# A minibinder on the helices of a DUF86 protein

We start with an 81-residue minibinder that lays three strands and nearby loops across a helical face of its target, a bacterial DUF86 domain-containing protein.

Target: MGFVCGCASVCCGRLCVSSRDWIHWVRDILEAIGDIQEYTQGLDPDTFASNKRTLHAVVYCLIVIGEAERHIPEDVKARHPDAPWHSMRGMRNFLVHEYPWVSPSVIWETATKNLPPLVEPLQRMIEAEA

Starting design: GKIVSPEKLNPPREVEKDGKIFVVFTAWKPKDDKTGTLRVFVYAADKDSDYAVYVEDYKINRTKDDFDAVLDKAVAKAAAQ

In silico complex, binder last:
Amino acid sequence: MGFVCGCASVCCGRLCVSSRDWIHWVRDILEAIGDIQEYTQGLDPDTFASNKRTLHAVVYCLIVIGEAERHIPEDVKARHPDAPWHSMRGMRNFLVHEYPWVSPSVIWETATKNLPPLVEPLQRMIEAEA
Amino acid sequence: GKIVSPEKLNPPREVEKDGKIFVVFTAWKPKDDKTGTLRVFVYAADKDSDYAVYVEDYKINRTKDDFDAVLDKAVAKAAAQ
């Protein structure tokens, strides 16, 4: 009976943290896209541009998307090239640092044309990696 | 590429040049109904920076200038740095 099993110490030293900690960042992106879809529903480019409250809410969601992208590992993003990872981060950087130049039409096109097609690929990404 | 309405800014555009990926944004400041200034912001996807690596203003006449050619010039200058 005299020995404590050294294998238990080695086994306890194995990585117990899931390499999938990044999945919640993808869920944050999906939630932000869903919020944008809700906020823009029933609008057109002109009514969107004239509603500053809605415009600012959409801008916040776009910033969330770009911030969440920064936390996803590069090897994971390389496995899912259908998502425009660089554009997500680029949009956040543009909104934050170049806000005097950002027009409502860029925000509208991003929100209504570029983001909706990403929902299904991002959902599949979560399912494949979970 | 044809000149399109500058008031409708293009969505973000990813461009590959010399094996590198760039993300391009534009902004339009009209002068009159045909001319204005197109500011082009180029971000390098492979750099760990939140700031554009290249920003340039281009005087544009929408009846004669090619927006795609202007963007290509801006990316080429960014890549040459």

The binder's first strand runs past the target's Ser87, Met91 and Asn114. Its second and third strands cover His86, Phe94 and Trp101, and a loop reaches Arg92 and His97. In what follows, residues numbered up to 51 are the binder's, and those from 70 upward are the target's.

Every structure and binding outcome here is a computer prediction, not a measurement. We compare each variant with the parent sequence, the best design so far.

## The third strand and its loop

We begin with Tyr43Asn/Ala45Lys. The binder's Tyr43 rests against the target's Asn93 and Phe94, and Ala45 against His86. Relative to the parent sequence, this variant is predicted to bind far worse. It has no reliable pose, so we can only suggest that losing a ring, or crowding His86 with lysine, spoils the fit.

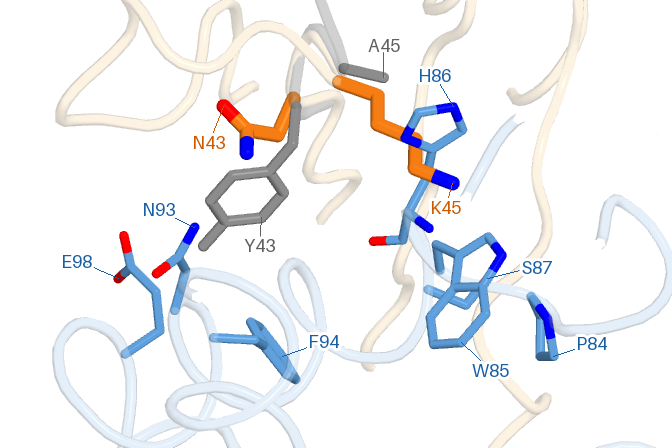
Tyr43Asn/Ala45Lys overlaid on the parent pose near His86, Asn93 and Phe94, with old side chains gray, new ones orange and target residues blue. Throughout, dashed lines are the polar contacts of just the one model drawn; the text goes by what most predictions agree on, which may be fewer bonds.

Now take Phe41Leu/Asp50Glu. Phe41 touches the target's Phe94, Glu98 and Trp101, while Asp50 forms a salt bridge with Arg92 and lies against Asn93 and His97. Under these mutations, the interface is predicted to weaken. Its geometry is uncertain. Leucine stays hydrophobic and glutamate stays acidic, so shape or reach may matter.

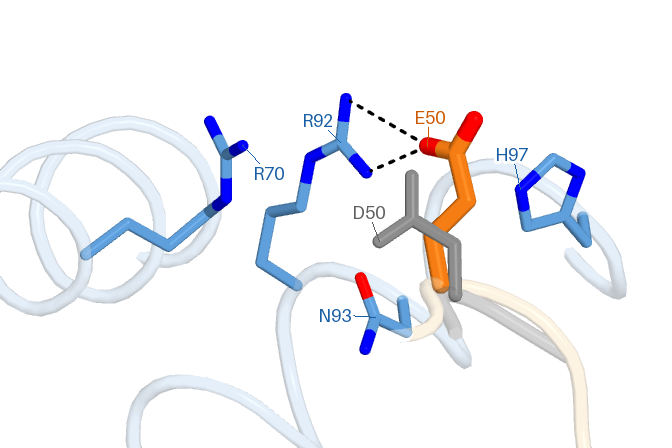
Asp50Glu with the target's Arg70, Arg92, Asn93 and His97.

## The first strand and the flanking contacts

In Pro11Ser/Lys29Gln, the outgoing proline sits against the target's Asn114 and the lysine grazes Trp101. The pair yields a binder expected to grip much more firmly. Ser11 hydrogen-bonds to Glu109 and Asn114, Gln29 settles onto Trp101, and the binder's Asn10 gains a hydrogen bond to Ser105. Serine's hydroxyl plausibly suits this polar patch, though either mutation could drive the gain. Both enter the parent sequence.

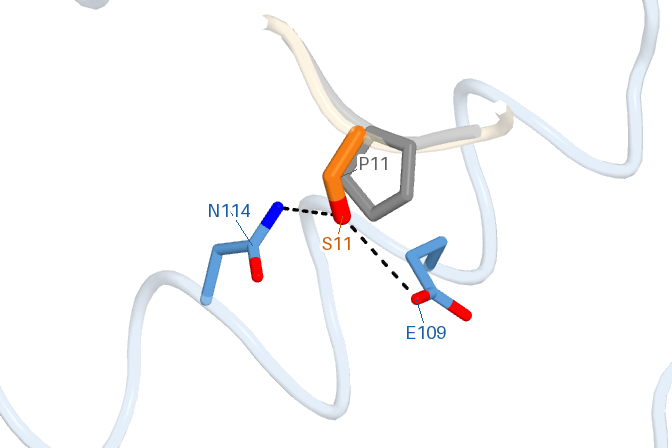
Pro11Ser with the target's Glu109 and Asn114.

Next comes Asn10Arg/Asp50Tyr. Asn10 touches Ser105, Val106 and Glu109, and Asp50 in this parent pairs with both Arg70 and Arg92. The variant is predicted to bind worse. Arg10 makes a salt bridge to Glu109, but Tyr50 keeps only His97, and the pose shifts, breaking the hydrogen bonds from the binder's Glu14 to Ser87. The new charge pair apparently cannot repay these losses.

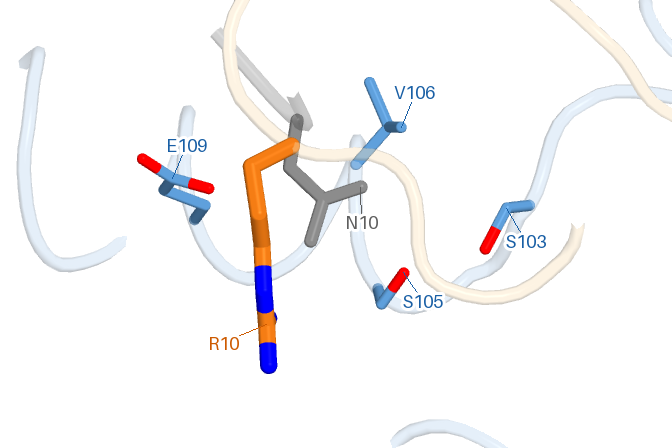
Asn10Arg with the target's Ser103, Ser105, Val106 and Glu109.

Consider Glu14Leu/Asp48Ser. Glu14 hydrogen-bonds to the target's Ser87, including its backbone, while Asp48 only brushes Arg70. The modelled interface becomes much weaker. Leu14 hardly reaches His86 and Ser87, and Ser48 has no lasting partner. Leucine's side chain cannot accept hydrogen bonds, which makes position 14 the likelier cause.

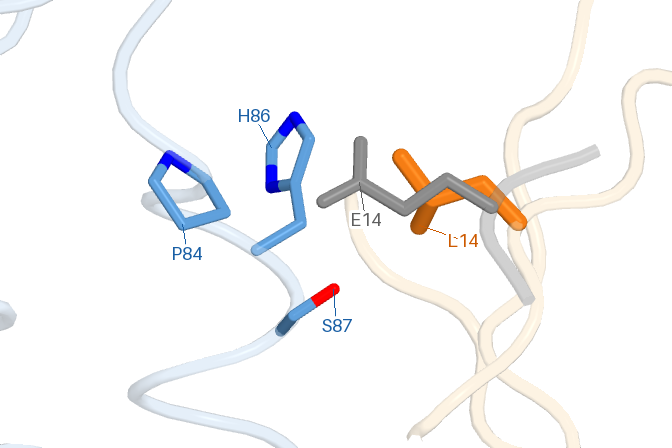
Glu14Leu with the target's Pro84, His86 and Ser87.

Asn10Val/Asp50Met replaces the amide bonded to Ser105 and the acid paired with Arg70 and Arg92. We get a binder predicted to hold far less firmly. Val10 just grazes Val106, and Met50 lies against His97, hydrogen-bonding to it through its own backbone. Asp48 picks up a salt bridge to Arg89, but that seems a poor exchange for the polar contacts lost.

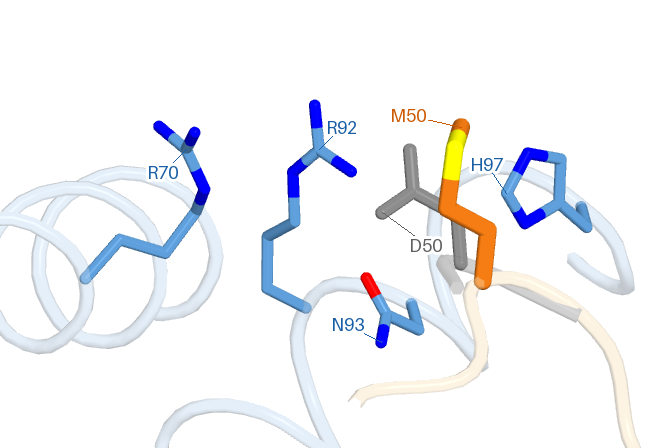
Asp50Met with the target's Arg70, Arg92, Asn93 and His97.

## Around the target's Phe94 and Trp101

With Phe25Lys/Phe41Tyr, we change a ring covering the target's Gly90, Met91 and Phe94, and another spanning Phe94, Glu98 and Trp101. Binding is expected to be far worse, and no dependable pose emerges. A charge and a hydroxyl may both be costly to bury on this largely nonpolar surface.

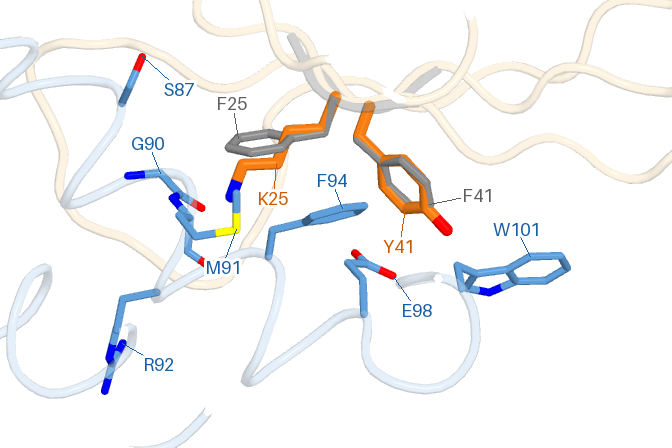
Phe25Lys/Phe41Tyr overlaid on the parent pose near the target's Gly90, Met91, Phe94, Glu98 and Trp101.

Phe41Asn/Asp50Ser alters that same ring beside Trp101, along with the aspartate facing the target's arginines. The predicted interface becomes much weaker. We cannot trust the placement, but these small neutral residues offer neither an aromatic surface nor a negative charge, which could explain the drop.

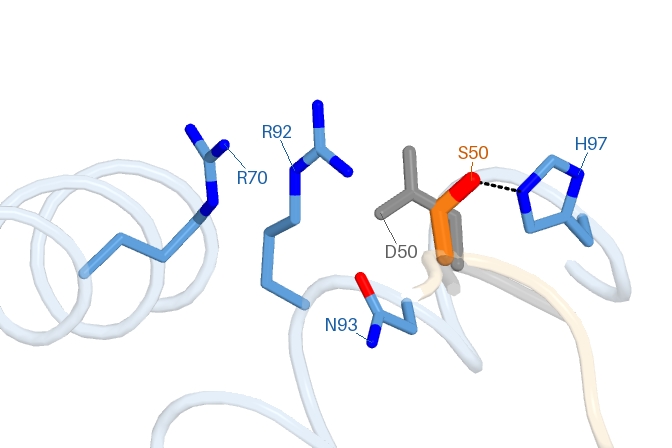
Asp50Ser with the target's Arg70, Arg92, Asn93 and His97.

In Arg39Gln/Asp48Glu, the original arginine lies against Trp101 and the aspartate skims Arg70. The resulting binder is expected to grip less firmly. Gln39 still touches Trp101, and Glu48 finds no consistent contact. Perhaps arginine's positive charge suits the tryptophan ring, although the contacts alone do not settle it.

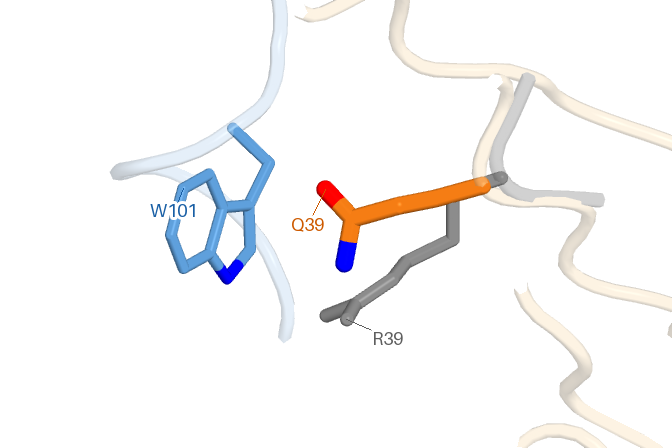
Arg39Gln with the target's Trp101.

Ala27Ser/Phe41Tyr changes two neighbors of the target's Trp101, with Phe41 also touching Phe94 and Glu98. Against the parent sequence, it is predicted to bind worse. Ser27 stays on Trp101 and adds a hydrogen bond to its backbone, but Tyr41 loses touch with that residue. The lost ring contact may outweigh the new bond.

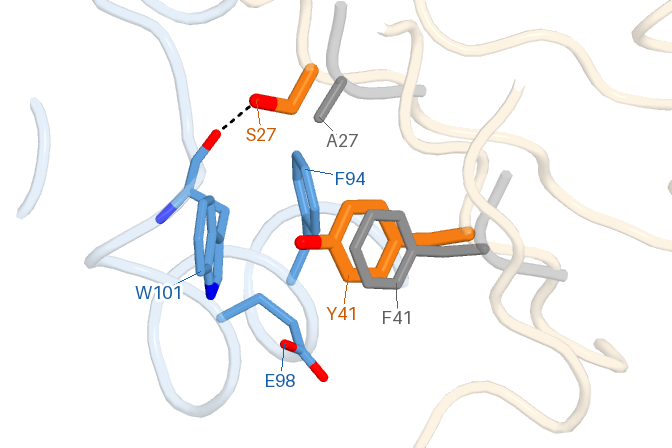
Ala27Ser/Phe41Tyr with the target's Phe94, Glu98 and Trp101.

## Along the helix from His86 to Phe94

Glu14Asn/Arg39Val replaces the binder's hydrogen-bond partner for Ser87 and the arginine against Trp101. The computed interface becomes much weaker, with no trustworthy pose. Both replacements are shorter and uncharged, so they may fall short of their partners or attract them less.

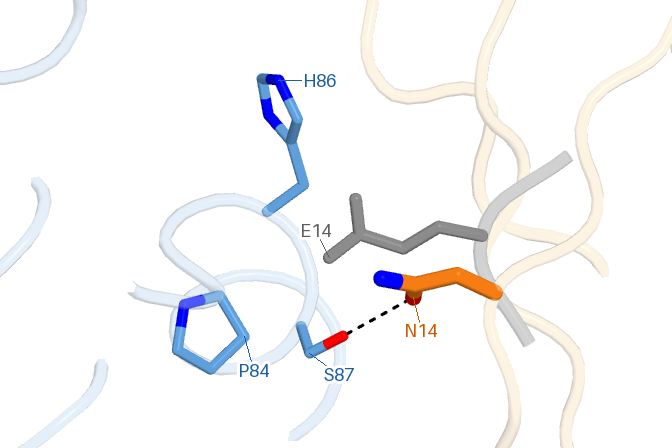
Glu14Asn with the target's Pro84, His86 and Ser87.

Now look at Ile21Val/Val23Ala, where both original side chains lean on the target's His86. This yields a binder predicted to grip far less firmly. Val21 keeps its contact, but Ala23 scarcely meets His86 or Ser87. Glu14 gains contacts with Pro84 and His86, while Asn10 and Ser11 lose hydrogen bonds to Ser105 and Asn114. Trimming this hydrophobic support may change how the strands sit.

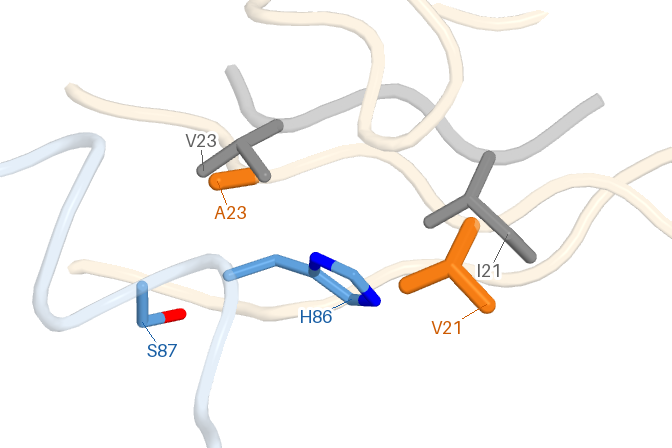
Ile21Val/Val23Ala with the target's His86 and Ser87.

In Tyr43Gln/Lys47Asp, the tyrosine starts against Asn93 and Phe94, and the lysine has no regular partner. The variant is expected to bind far worse. Gln43 keeps Asn93 but loses Phe94, Asp47 only brushes Arg89, and Asp50 loses its salt bridge to Arg92. The ring may both cover Phe94 and help position the loop.

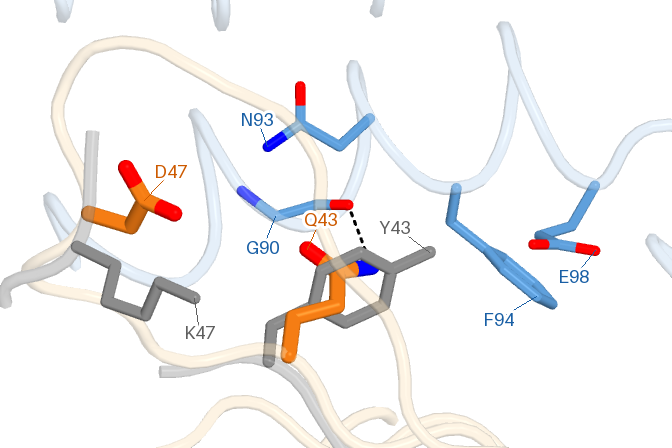
Tyr43Gln/Lys47Asp with the target's Gly90, Asn93, Phe94 and Glu98.

Tyr43Asn/Ala45Leu changes the ring on Asn93 and Phe94 and the methyl group beside His86. The interface is predicted to become much weaker, and the pose is unresolved. Swapping Tyr43 for an amide has gone badly with each accompanying mutation, which points to the ring, although leucine may also be too bulky.

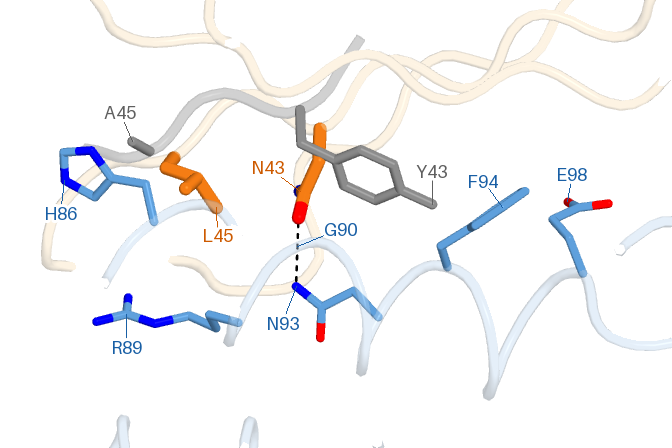
Tyr43Asn/Ala45Leu with the target's His86, Asn93 and Phe94.

Phe41Tyr/Ala45Asn pairs a change at Phe94, Glu98 and Trp101 with another at His86. The binder is expected to hold much less firmly, and it cannot be placed with confidence. Every variant with Tyr41 falls behind its parent, suggesting that even an added hydroxyl is unwelcome, though the mutation never appears alone.

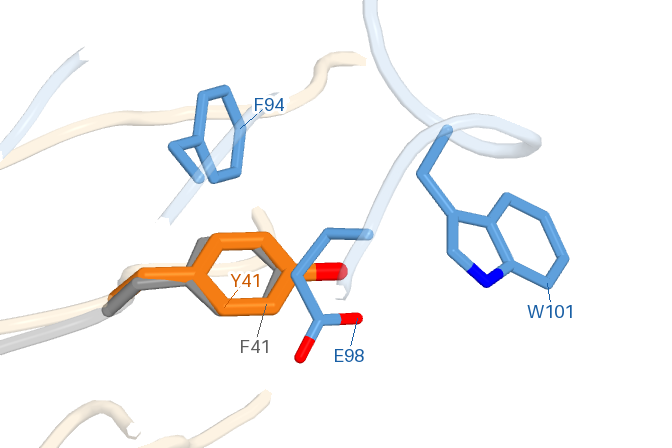
Phe41Tyr with the target's Phe94, Glu98 and Trp101.

## Position 12 and the Trp101 patch

Take Pro12Lys/Ala27Ser. In this parent, Pro12 rests on the target's Ser87 and Ala27 on Trp101. The variant is predicted to bind better. Lys12 hydrogen-bonds to Thr110 and Asn114, and Ser27 to the Trp101 backbone, while Asn10 moves from Ser105 to Ser103. The added bonds plausibly help, with Phe41 now intact beside Ser27, but we cannot divide the credit. Both mutations join the parent sequence.

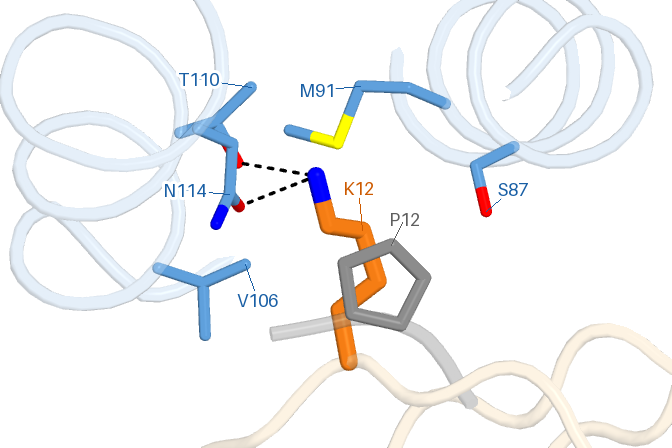
Pro12Lys with the target's Ser87, Thr110 and Asn114.

Phe41His/Asp50Asn changes the ring spanning Phe94, Glu98 and Trp101, and the acid paired with Arg92. The modelled interface becomes much weaker. His41 keeps those neighbors and even hydrogen-bonds to Glu98. Asn50 hydrogen-bonds to Arg70 and still touches Asn93, but loses the salt bridge and His97. Similar shapes apparently cannot replace a nonpolar ring and a charge.

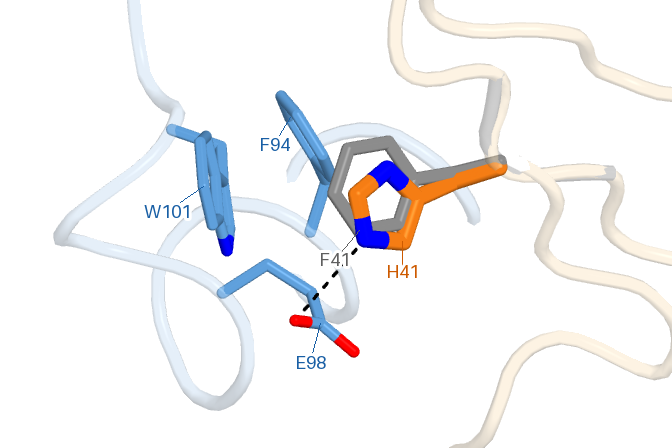
Phe41His with the target's Phe94, Glu98 and Trp101.

Lys12Arg/Arg39Phe replaces the lysine bonded to Thr110 and Asn114 and the arginine on Trp101. It yields a binder predicted to grip far less firmly. Yet Arg12 keeps those bonds and adds Ser87, and Phe39 still meets Trp101. The contacts do not explain this result, though the other variants lacking Arg39 also lose ground.

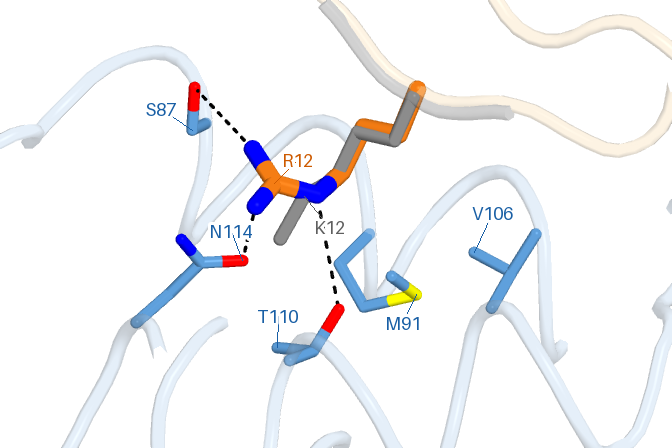
Lys12Arg with the target's Ser87, Thr110 and Asn114.

In Lys12Gln/Asp48Glu, the lysine again starts on Thr110 and Asn114, while the aspartate grazes Arg89. The variant is expected to bind about the same, so the parent sequence stays. Gln12 retains the bond to Thr110, and Glu48 has no stable partner. Position 12 seems not to need a charge, and this tolerance of Asp48Glu hints that Arg39Gln caused the earlier decline.

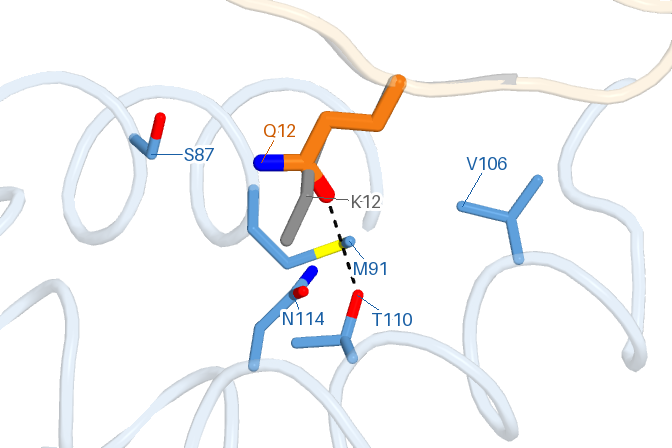
Lys12Gln with the target's Thr110 and Asn114.

## The whole interface

The best design carries Pro11Ser/Pro12Lys/Ala27Ser/Lys29Gln. It is predicted to bind far better than the starting design, with a confidently modelled interface.

Final design: GKIVSPEKLNSKREVEKDGKIFVVFTSWQPKDDKTGTLRVFVYAADKDSDYAVYVEDYKINRTKDDFDAVLDKAVAKAAAQ

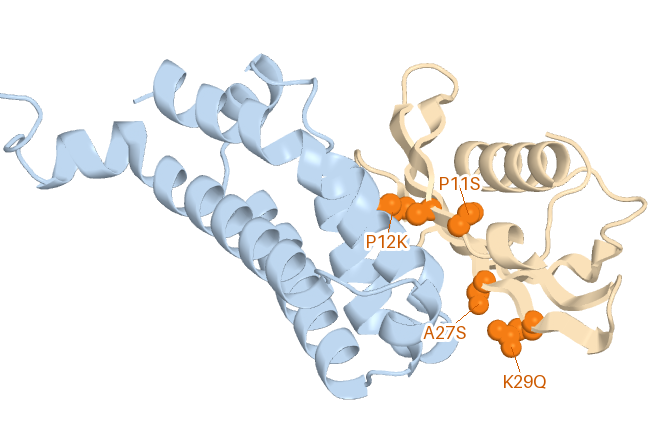
The final complex, with the target pale blue, the binder pale orange and side chains that differ from the start as orange spheres.

So what does this target want? Mutations always come in pairs, so these are inferences. The predictions favor an aromatic center, with the binder's Phe25, Phe41 and Tyr43 around the target's Phe94. They favor full-sized Ile21 and Val23 against His86, with a small Ala45 alongside, and three retained charged residues: Glu14 at Ser87, Arg39 on Trp101 and Asp50 at Arg92.

At the margins, they favor polar side chains: lysine or glutamine at 12 reaching Thr110, and Ser27 and Gln29 beside Trp101. Asn10 and Ser11 belong to the favored sequence too, though Ser11's hydrogen bonds are not among the final contacts.

The predictions argue against shrinking the hydrophobic contacts, making the central rings more polar, or replacing Asp50, even with glutamate. New polar bonds appear to pay off when that center and its surrounding anchors stay in place.